The nanobody covered a patch of a C-type lectin domain family 2 member E-like protein from Cricetidae, made up of a helix, the loop leading into it, a neighbouring strand and the N-terminus. All structures and binding effects described here were inferred by computation, not observed.

Target sequence: SEHTSNWTSSQTSCMELGAHLTHFDSLEELNFLNRLKGYSATWIGLHRKSSEHPWMWTDNTEYNNLVPIRGEGEHAYLSDSGISSGRNYIHKRWICSKPYSYALQCPVVSAC

Starting nanobody (VHH): QVQLQESGGGLVQPGGSLRLSCAASGSVSSISSMGWYRQAPGKQREPVAISASSGSTIYAEPVKGRFTISRDNAQNKVYLQMNSLKPEDTAVYYCWLSEKGKRGYSWGQGTQVTVSS

Predicted starting complex, target first:
């Protein structure tokens, strides 16, 4: 997005488009996201309740610590030096991910 | 070794459409992500779209709403449907993929897309 917002509003904006703040499963996917963000610090779909809690994706699955997240904040963003954390109220750009094959991987057969 | 073969590029008028295809062949084990980059003359190569291993898609801001990435996992193909093309979409479009358990990308040779009256 060309706009900036706090983390919670960024997630809401993604959800209004049928999406979620983005995630990654590999260093190669993270590299794509880093190229996409350009020079602006950019919110992604990782959050935690406090510095004493594990990082969680927006779908409530636990982050596997593929890359360390720096800082004391509760919400993660892409920075030029890797992945950093900040407080919800700070305004940043964001990246949304849409499910592509949602219908093909439906866990409830009757809902396909 | 994995080889990527791109097709579907060409010359099109503004407002037109093109569909790019990319087929992976060779010693392909397990594809993780597939995607597209583009490079306009005199500019740096930039991301366009990715179909992530999860099945999620992400698009660069200039192409959102106009381009659609899709993939056929059975045939190891990825597609880029490009609608409402603009002159600024003129570039060489490169397909790429990553494999599970292997570092780095495999790249195609690129296909030229030219949007001009």
């Amino acid at each position: 997005s060309e706009h900036t917002s706090n983390w919670t509003s960024s997630q809401t904006s993604c959800m209004e488009l049928g999406a979620h703040l983005t995630h990654f499963d590999s260093l190669e996917e993270l590299n794509f996201l880093n190229r996409l963000k350009g020079y602006s610090a950019t919110w992604i779909g990782l959050h935690r309740k406090s510095s004493e809690h594990p990082w969680m994706w927006t779908d409530n699955t636990e982050y596997n610590n593929l890359v360390p997240i720096r800082g004391e904040g509760e919400h993660a963003y892409l920075s030029d030096s890797g992945i950093s954390s900040g407080r919800n109220y700070i305004h940043k750009r964001w990246i949304c991910s849409k499910p592509y094959s949602y219908a093909l991987q439906c866990p409830v057969v009757s809902a396909c | 070794q994995v080889q990527l073969q791109e097709s579907g590029g060409g010359l099109v008028q503004p407002g037109g459409s093109l569909r790019l295809s990319c087929a992976a062949s060779g010693s392909v084990s397990s594809i993780s992500s597939m995607g597209w980059y583009r490079q306009a003359p005199g500019k740096q190569r930039e991301p366009v779209a990715i179909s992530a291993s999860s099945g999620s898609t992400i698009y660069a801001e200039p192409v959102k709403g106009r381009f659609t990435i899709s993939r056929d996992n059975a045939q190891n193909k990825v597609y880029l449907q490009m609608n409402s093309l603009k002159p600024e979409d003129t570039a060489v479009y490169y397909c790429w993929l990553s494999e599970k358990g292997k570092r780095g990308y495999s790249w195609g040779q690129g296909t030229q897309v030219t949007v001009s009256s």

Residues are numbered sequentially along each chain, not by an antibody scheme. The target offered an acidic cluster (D25, E28, E29), a hydrophobic stretch of helix (F32, L36) and exposed backbone at K98 and Y100. The binder's CDR2 lay along that backbone and reached D25 and E29, CDR3 met E28 and N31, and Y37, P47, I50 and W96 gathered around target F32. Each mutant was compared with its parent, the best design up to that point, and all substitutions were in the binder.

## Mutant 1: M34→A

M34→A, in CDR1, was predicted to be strongly deleterious. Neither side chain touched the target steadily, and binder I50 even gained packing on target E29, so the contacts did not explain the result. This position usually faces the nanobody core, where alanine may have left a cavity.

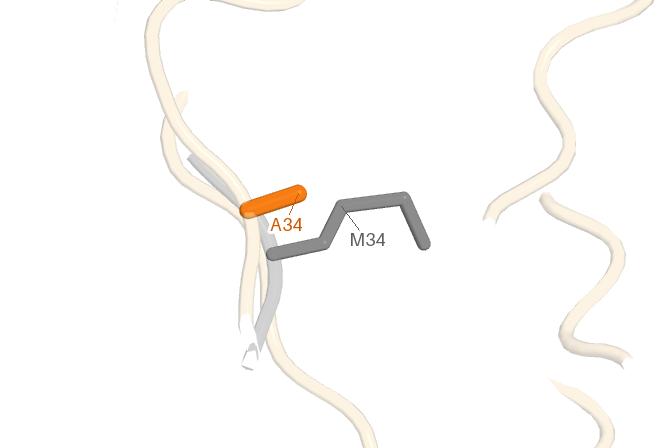
M34→A, with the old side chain gray and the new one orange; target residues, blue in the close-ups, are too distant to appear here. The close-ups each come from a single predicted structure, whose polar contacts are dashed; only those that persist from model to model count as bonds in the text.

## Mutant 2: Y105→H

With Y105→H in CDR3, predicted affinity was much lower. The tyrosine had packed on target E28 and hydrogen-bonded to its backbone and to N31. The histidine mutant could not be placed reliably, perhaps because the shorter ring could not span those partners.

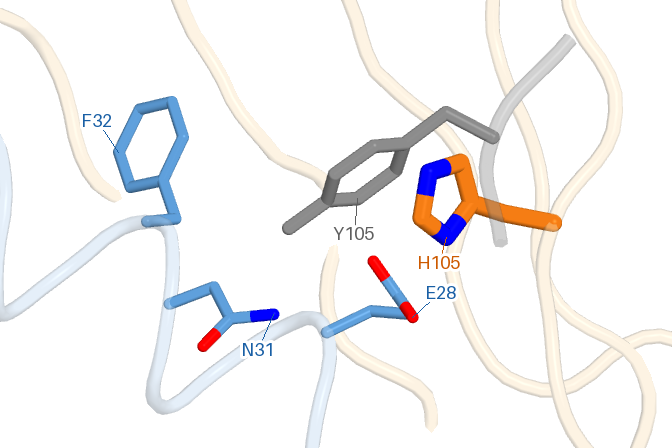
Y105→H beside target E28, N31 and F32.

## Mutant 3: G55→L

G55→L, in CDR2, made the modelled interface deteriorate sharply. The glycine had shared a backbone hydrogen bond with target Y100, whereas leucine left the binding mode uncertain. Glycine permits turns that other residues strain to make, which may have mattered here.

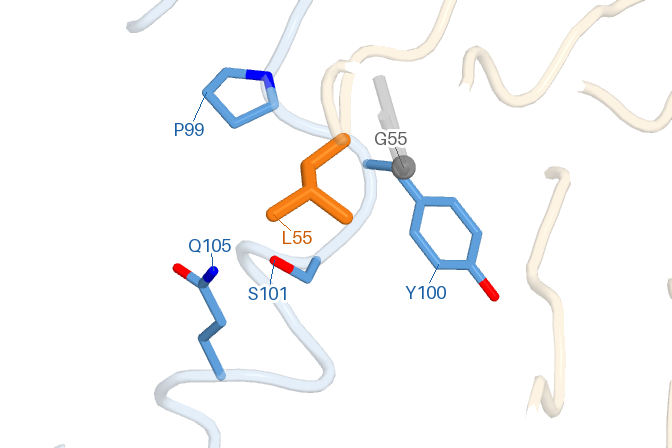
G55→L near target P99, Y100 and S101.

## Mutant 4: I58→V

I58→V, in CDR2, was predicted to be beneficial. Isoleucine had packed on target S97; valine did so too and added L33. Binder R45 gained a backbone hydrogen bond to target R35 and binder I50 packed on E29, although binder E61 came near the like-charged target E2. Removing one carbon may have let the surfaces settle closer. This mutant became the parent.

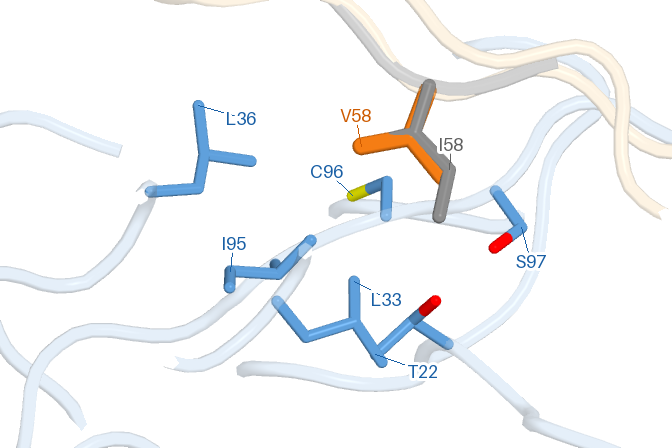
I58→V among target L33, L36 and S97.

## Mutant 5: V58→Y and S98→A

The modelled interaction got much weaker with V58→Y and the CDR3 substitution S98→A. Valine had rested on target L33 and S97, and serine on E28, but the mutant had no dependable pose. Tyrosine may have crowded a site suited to valine, though either substitution could have been responsible.

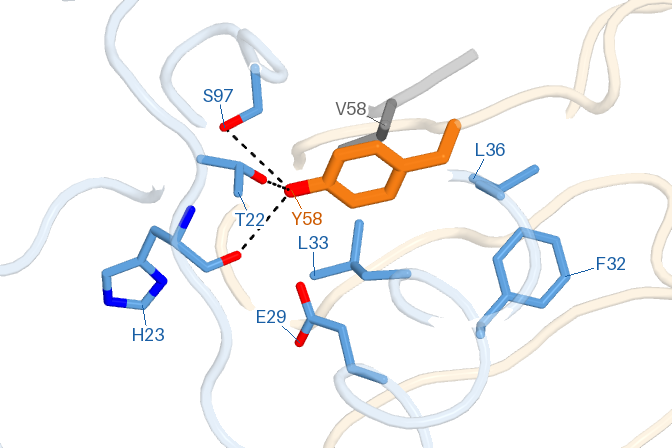
V58→Y near target F32, L33 and S97.

## Mutant 6: Y59→V and W96→Y

Together, Y59→V in CDR2 and W96→Y in CDR3 were predicted to be very damaging. Y59 had only grazed target L36, while W96 had packed on F32. No clear complex emerged. A smaller ring might have covered F32 less well, but its effect was not isolated.

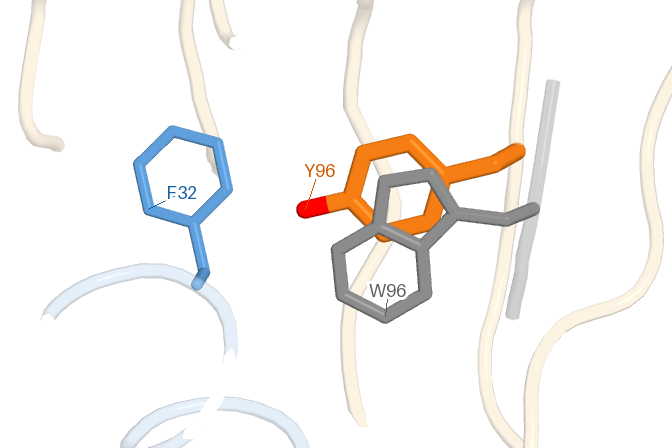
W96→Y beside target F32.

## Mutant 7: S54→D and T57→H

Predicted affinity was far lower after S54→D and T57→H, both in CDR2. S54 had lain at the edge of target D25, and T57 had paired backbones with K98. The mutant's placement was uncertain; repulsion between the aspartates and disturbed backbone pairing were both plausible causes.

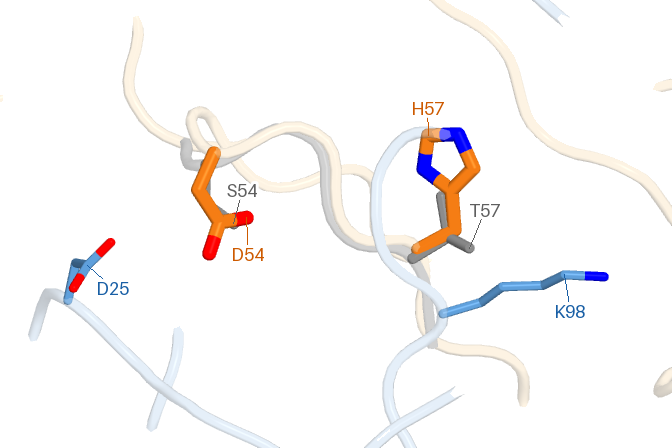
S54→D and T57→H, laid onto the parent's pose, near target D25 and K98.

## Mutant 8: G104→A and Y105→D

The CDR3 pair G104→A and Y105→D was predicted to be highly deleterious. G104 had hydrogen-bonded through its backbone to target E28, and in this parent Y105 engaged E28, N31 and the F32 backbone. No trustworthy pose remained. Aspartate removed the ring and brought negative charge toward E28, though alanine may also have contributed.

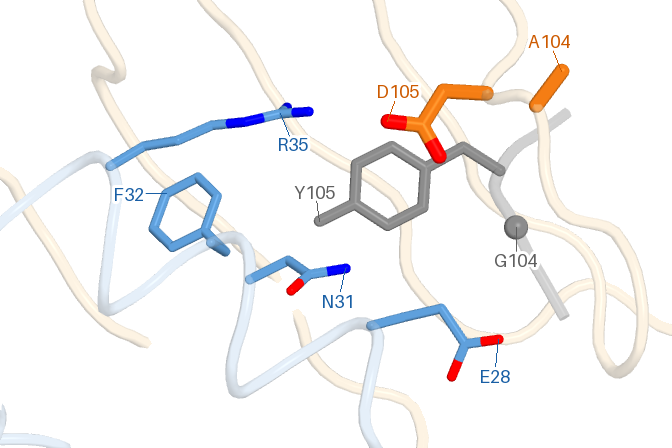
G104→A and Y105→D near target E28, N31 and F32.

## Mutant 9: S53→K and S56→G

The modelled interface deteriorated greatly with S53→K and S56→G in CDR2. S53 had hydrogen-bonded to target D25 and E29, while S56 had only skimmed H20 and S97 to P99. The binder's position became ill-defined. Lysine matched the acids in charge but may have been too long, or glycine may have loosened the loop.

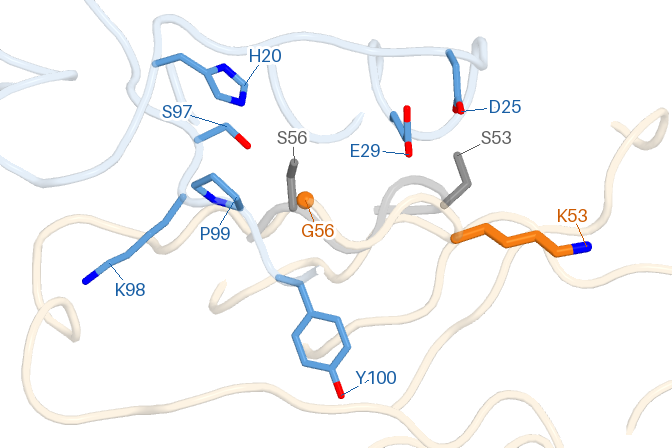
S53→K and S56→G near target H20, D25, E29 and K98.

## Mutant 10: G104→P

G104→P made the modelled interaction much weaker. Proline has no backbone NH to donate, and the hydrogen bond to target E28 disappeared. Binder R103 also lost its salt bridge with E28 and its packing on L27, suggesting that the loop had shifted. New contacts from binder Y37 to target R35 and from T57 to the K98 backbone did not compensate.

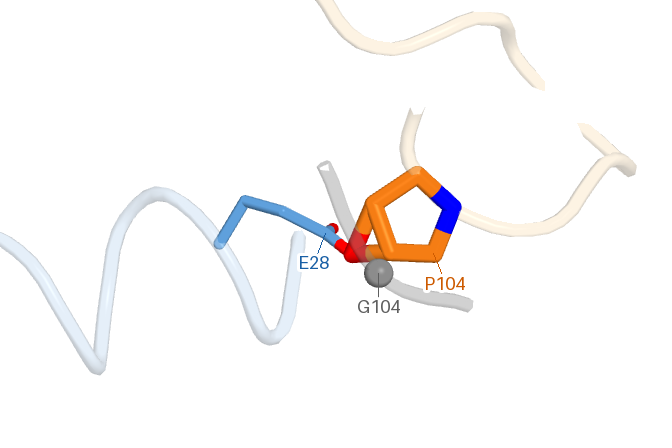
G104→P beside target E28, with the parent laid onto the new pose.

## Mutant 11: I50→W and S56→W

Introducing I50→W and S56→W into CDR2 was predicted to be severely damaging. I50 had packed on target E29 and F32, while S56 had made only glancing contact. The mutant found no convincing fit, possibly because one or both bulky rings held the surfaces apart.

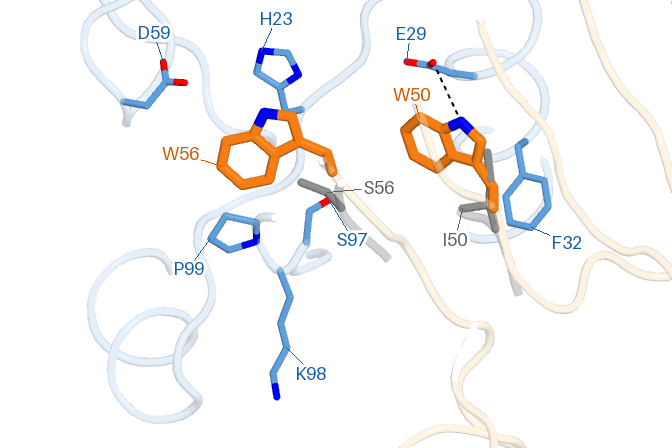
I50→W and S56→W near target H23, E29, F32 and K98.

## Mutant 12: S33→K and G55→L

With S33→K in CDR1 alongside G55→L, predicted affinity was much lower. In this parent, S33 packed on target E29 and G55 lightly brushed K98 and Y100. The mutant's pose was unresolved. Since G55→L had already fared badly alone, this said little about the lysine.

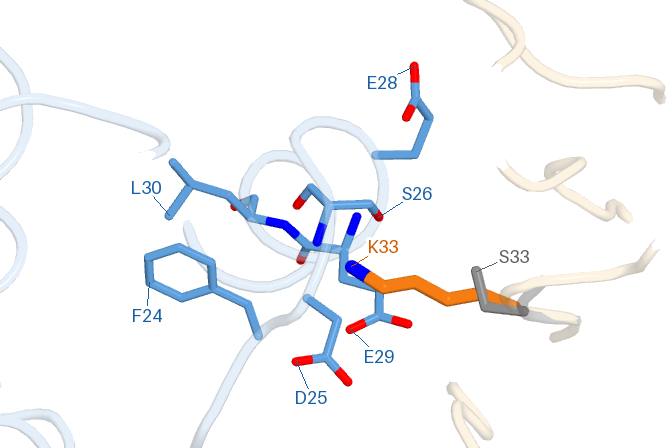
S33→K, laid onto the parent's pose, near target D25, E28 and E29.

## Mutant 13: T57→S and Y105→F

T57→S with Y105→F was predicted to be strongly deleterious. Neither the backbone pairing of T57 with target K98 nor the bonds of Y105 to the helix could be traced, as the pose was unreliable. Both substitutions were small, removing a methyl and a hydroxyl respectively, so at least one of those groups probably mattered.

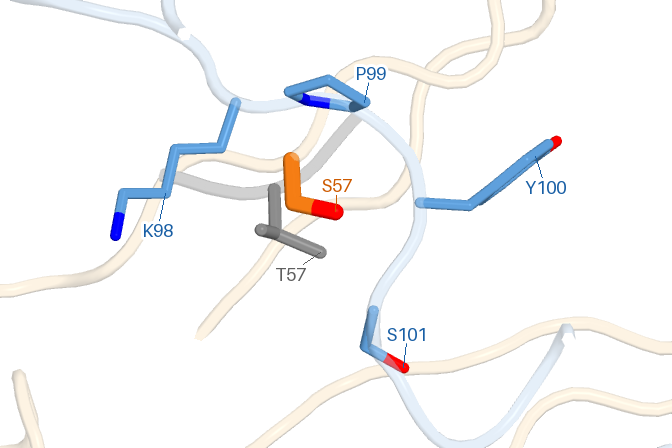
T57→S beside target K98, P99 and Y100.

## Mutant 14: T57→N

T57→N caused a large deterioration of the modelled interface. Threonine's backbone had bonded to that of target K98, but asparagine gave no credible arrangement. Branched at its beta carbon, threonine favors an extended backbone, a property that serine and histidine also lacked.

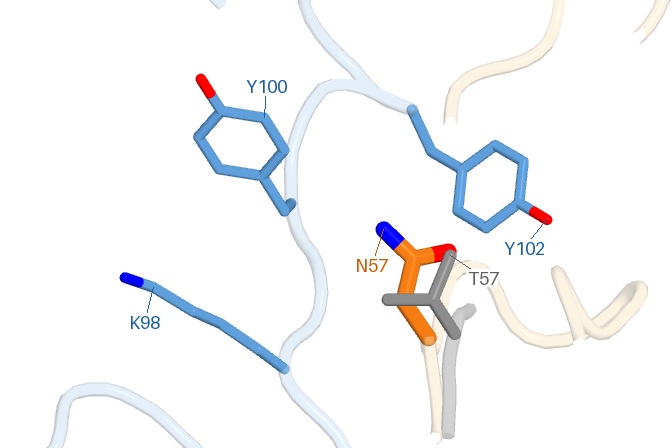
T57→N near target K98, Y100 and Y102.

## Mutant 15: Y105→A

The modelled interaction got far weaker with Y105→A. Alanine still packed on target E28 but lost the hydrogen bonds to N31 and the helix backbone. Binder S53 also lost its bonds to E29, despite new packing of binder Y37 on target R35 and W96 on E28. The tyrosine therefore seemed to help position the whole binder.

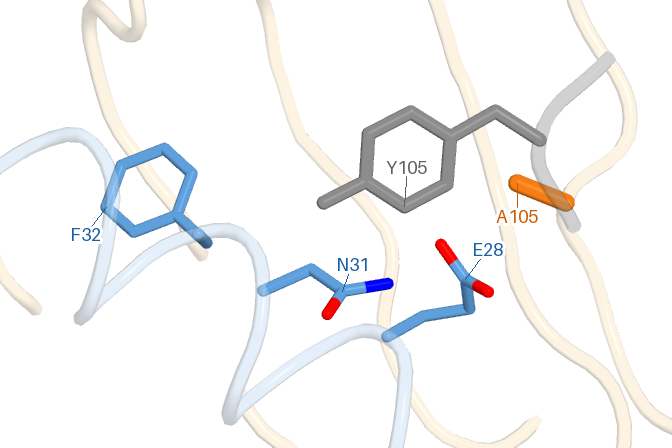
Y105→A beside target E28, N31 and F32.

## Mutant 16: S56→P

S56→P was predicted to be very damaging. Serine had only brushed target H20 and S97 to P99, so lost contacts hardly explained why the mutant could not be placed securely. Proline may have distorted the backbone beside T57.

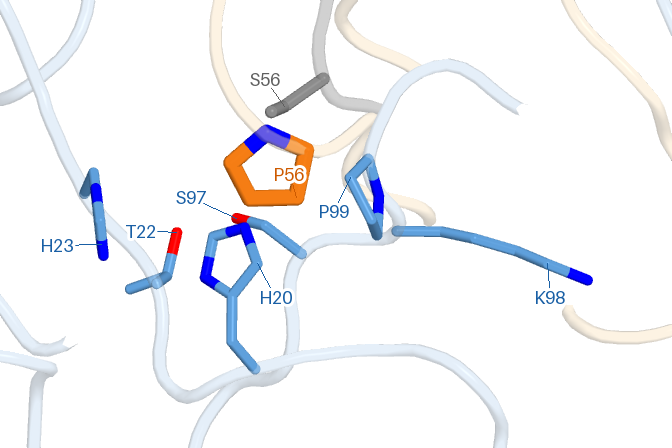
S56→P, laid onto the parent's pose, near target H20, S97 and K98.

## Mutant 17: A52→V

After A52→V in CDR2, predicted affinity was far lower. Alanine had scarcely touched target E29, and valine left the pose in doubt. A branched, nonpolar group may have sat awkwardly against the carboxylate while offering it no partner.

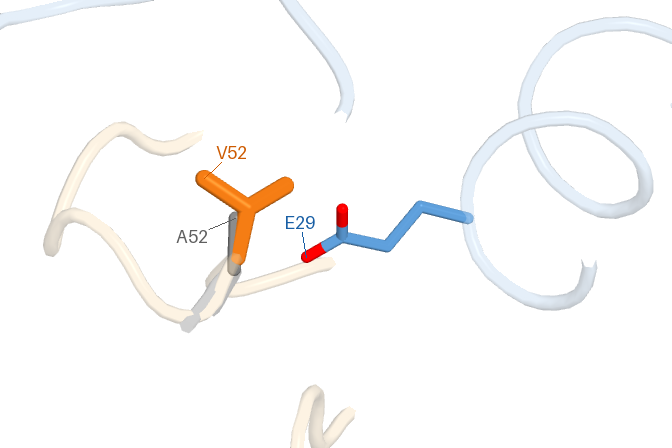
A52→V beside target E29.

## Mutant 18: S53→R and G104→S

Combining S53→R and G104→S was predicted to be highly deleterious. S53 had bonded to target D25 and E29, and G104 to E28; the mutant had no well-defined pose. Arginine may have overfilled the serine's site, or serine may have hindered the CDR3 backbone.

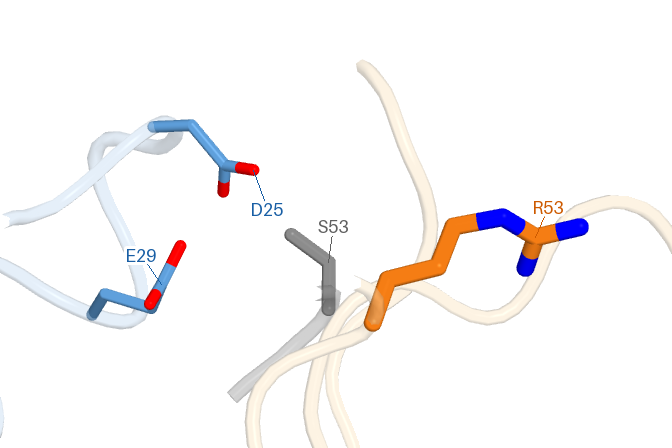
S53→R beside target D25 and E29.

## Mutant 19: A52→R and S56→D

A52→R with S56→D was predicted to be advantageous. Where alanine had hardly reached target E29, arginine formed salt bridges with D25 and E29, packed on H23 and E29, and hydrogen-bonded to the H23 backbone. Aspartate replaced serine's faint contacts with a hydrogen bond to target H20 and packing on S97. Binder T57 added a bond to the K98 backbone, and binder E61 no longer had its unfavorable charge contact with target E2.

Unlike valine, arginine had the length and charge to engage the acids, although the two substitutions' contributions could not be separated. Both were kept.

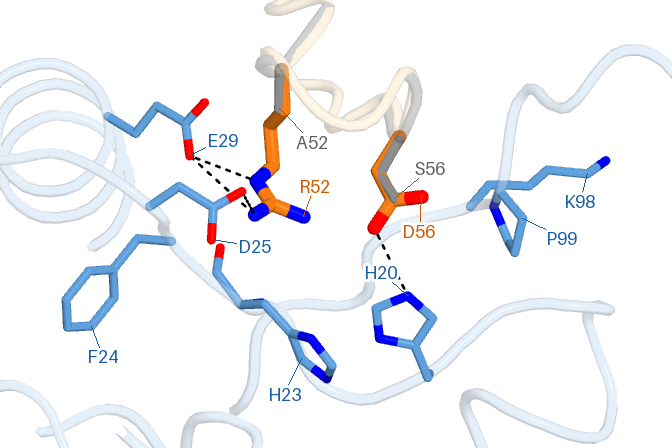
A52→R and S56→D near target H20, H23, D25 and E29.

## What the predictions favored

The best design carried I58→V, A52→R and S56→D. Its interface was modelled with confidence, and its predicted affinity was much higher than that of the starting nanobody.

Final nanobody: QVQLQESGGGLVQPGGSLRLSCAASGSVSSISSMGWYRQAPGKQREPVAISRSSGDTVYAEPVKGRFTISRDNAQNKVYLQMNSLKPEDTAVYYCWLSEKGKRGYSWGQGTQVTVSS

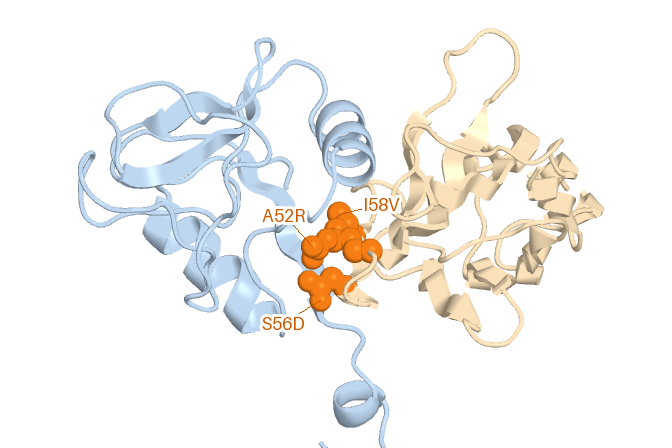
The final complex, with the target pale blue, the binder pale orange and the substituted side chains as orange spheres.

At target D25 and E29, the predictions favored a long, positive side chain at binder position 52, with small hydrogen-bonding serines at 33 and 53. Target E28 and N31 were best served by binder R103, G104 and Y105, which supplied a charge, an unhindered backbone and a hydroxyl-bearing ring. Target F32 was covered by the aromatic and aliphatic side chains of binder Y37, P47, I50 and W96. Along target S97 to Y100, the preferred binder had glycine at 55, threonine at 57 and a compact valine at 58, with aspartate at 56 reaching target H20.

The predictions argued against proline at binder positions 56 and 104, valine at 52, alanine at 34, and each replacement tried for G55, T57 or Y105. Large rings at 50, 56 or 58 and positive residues at 33 or 53 also fared badly, though only in pairs. Charge appeared useful where it added bonds while leaving the existing ones in place.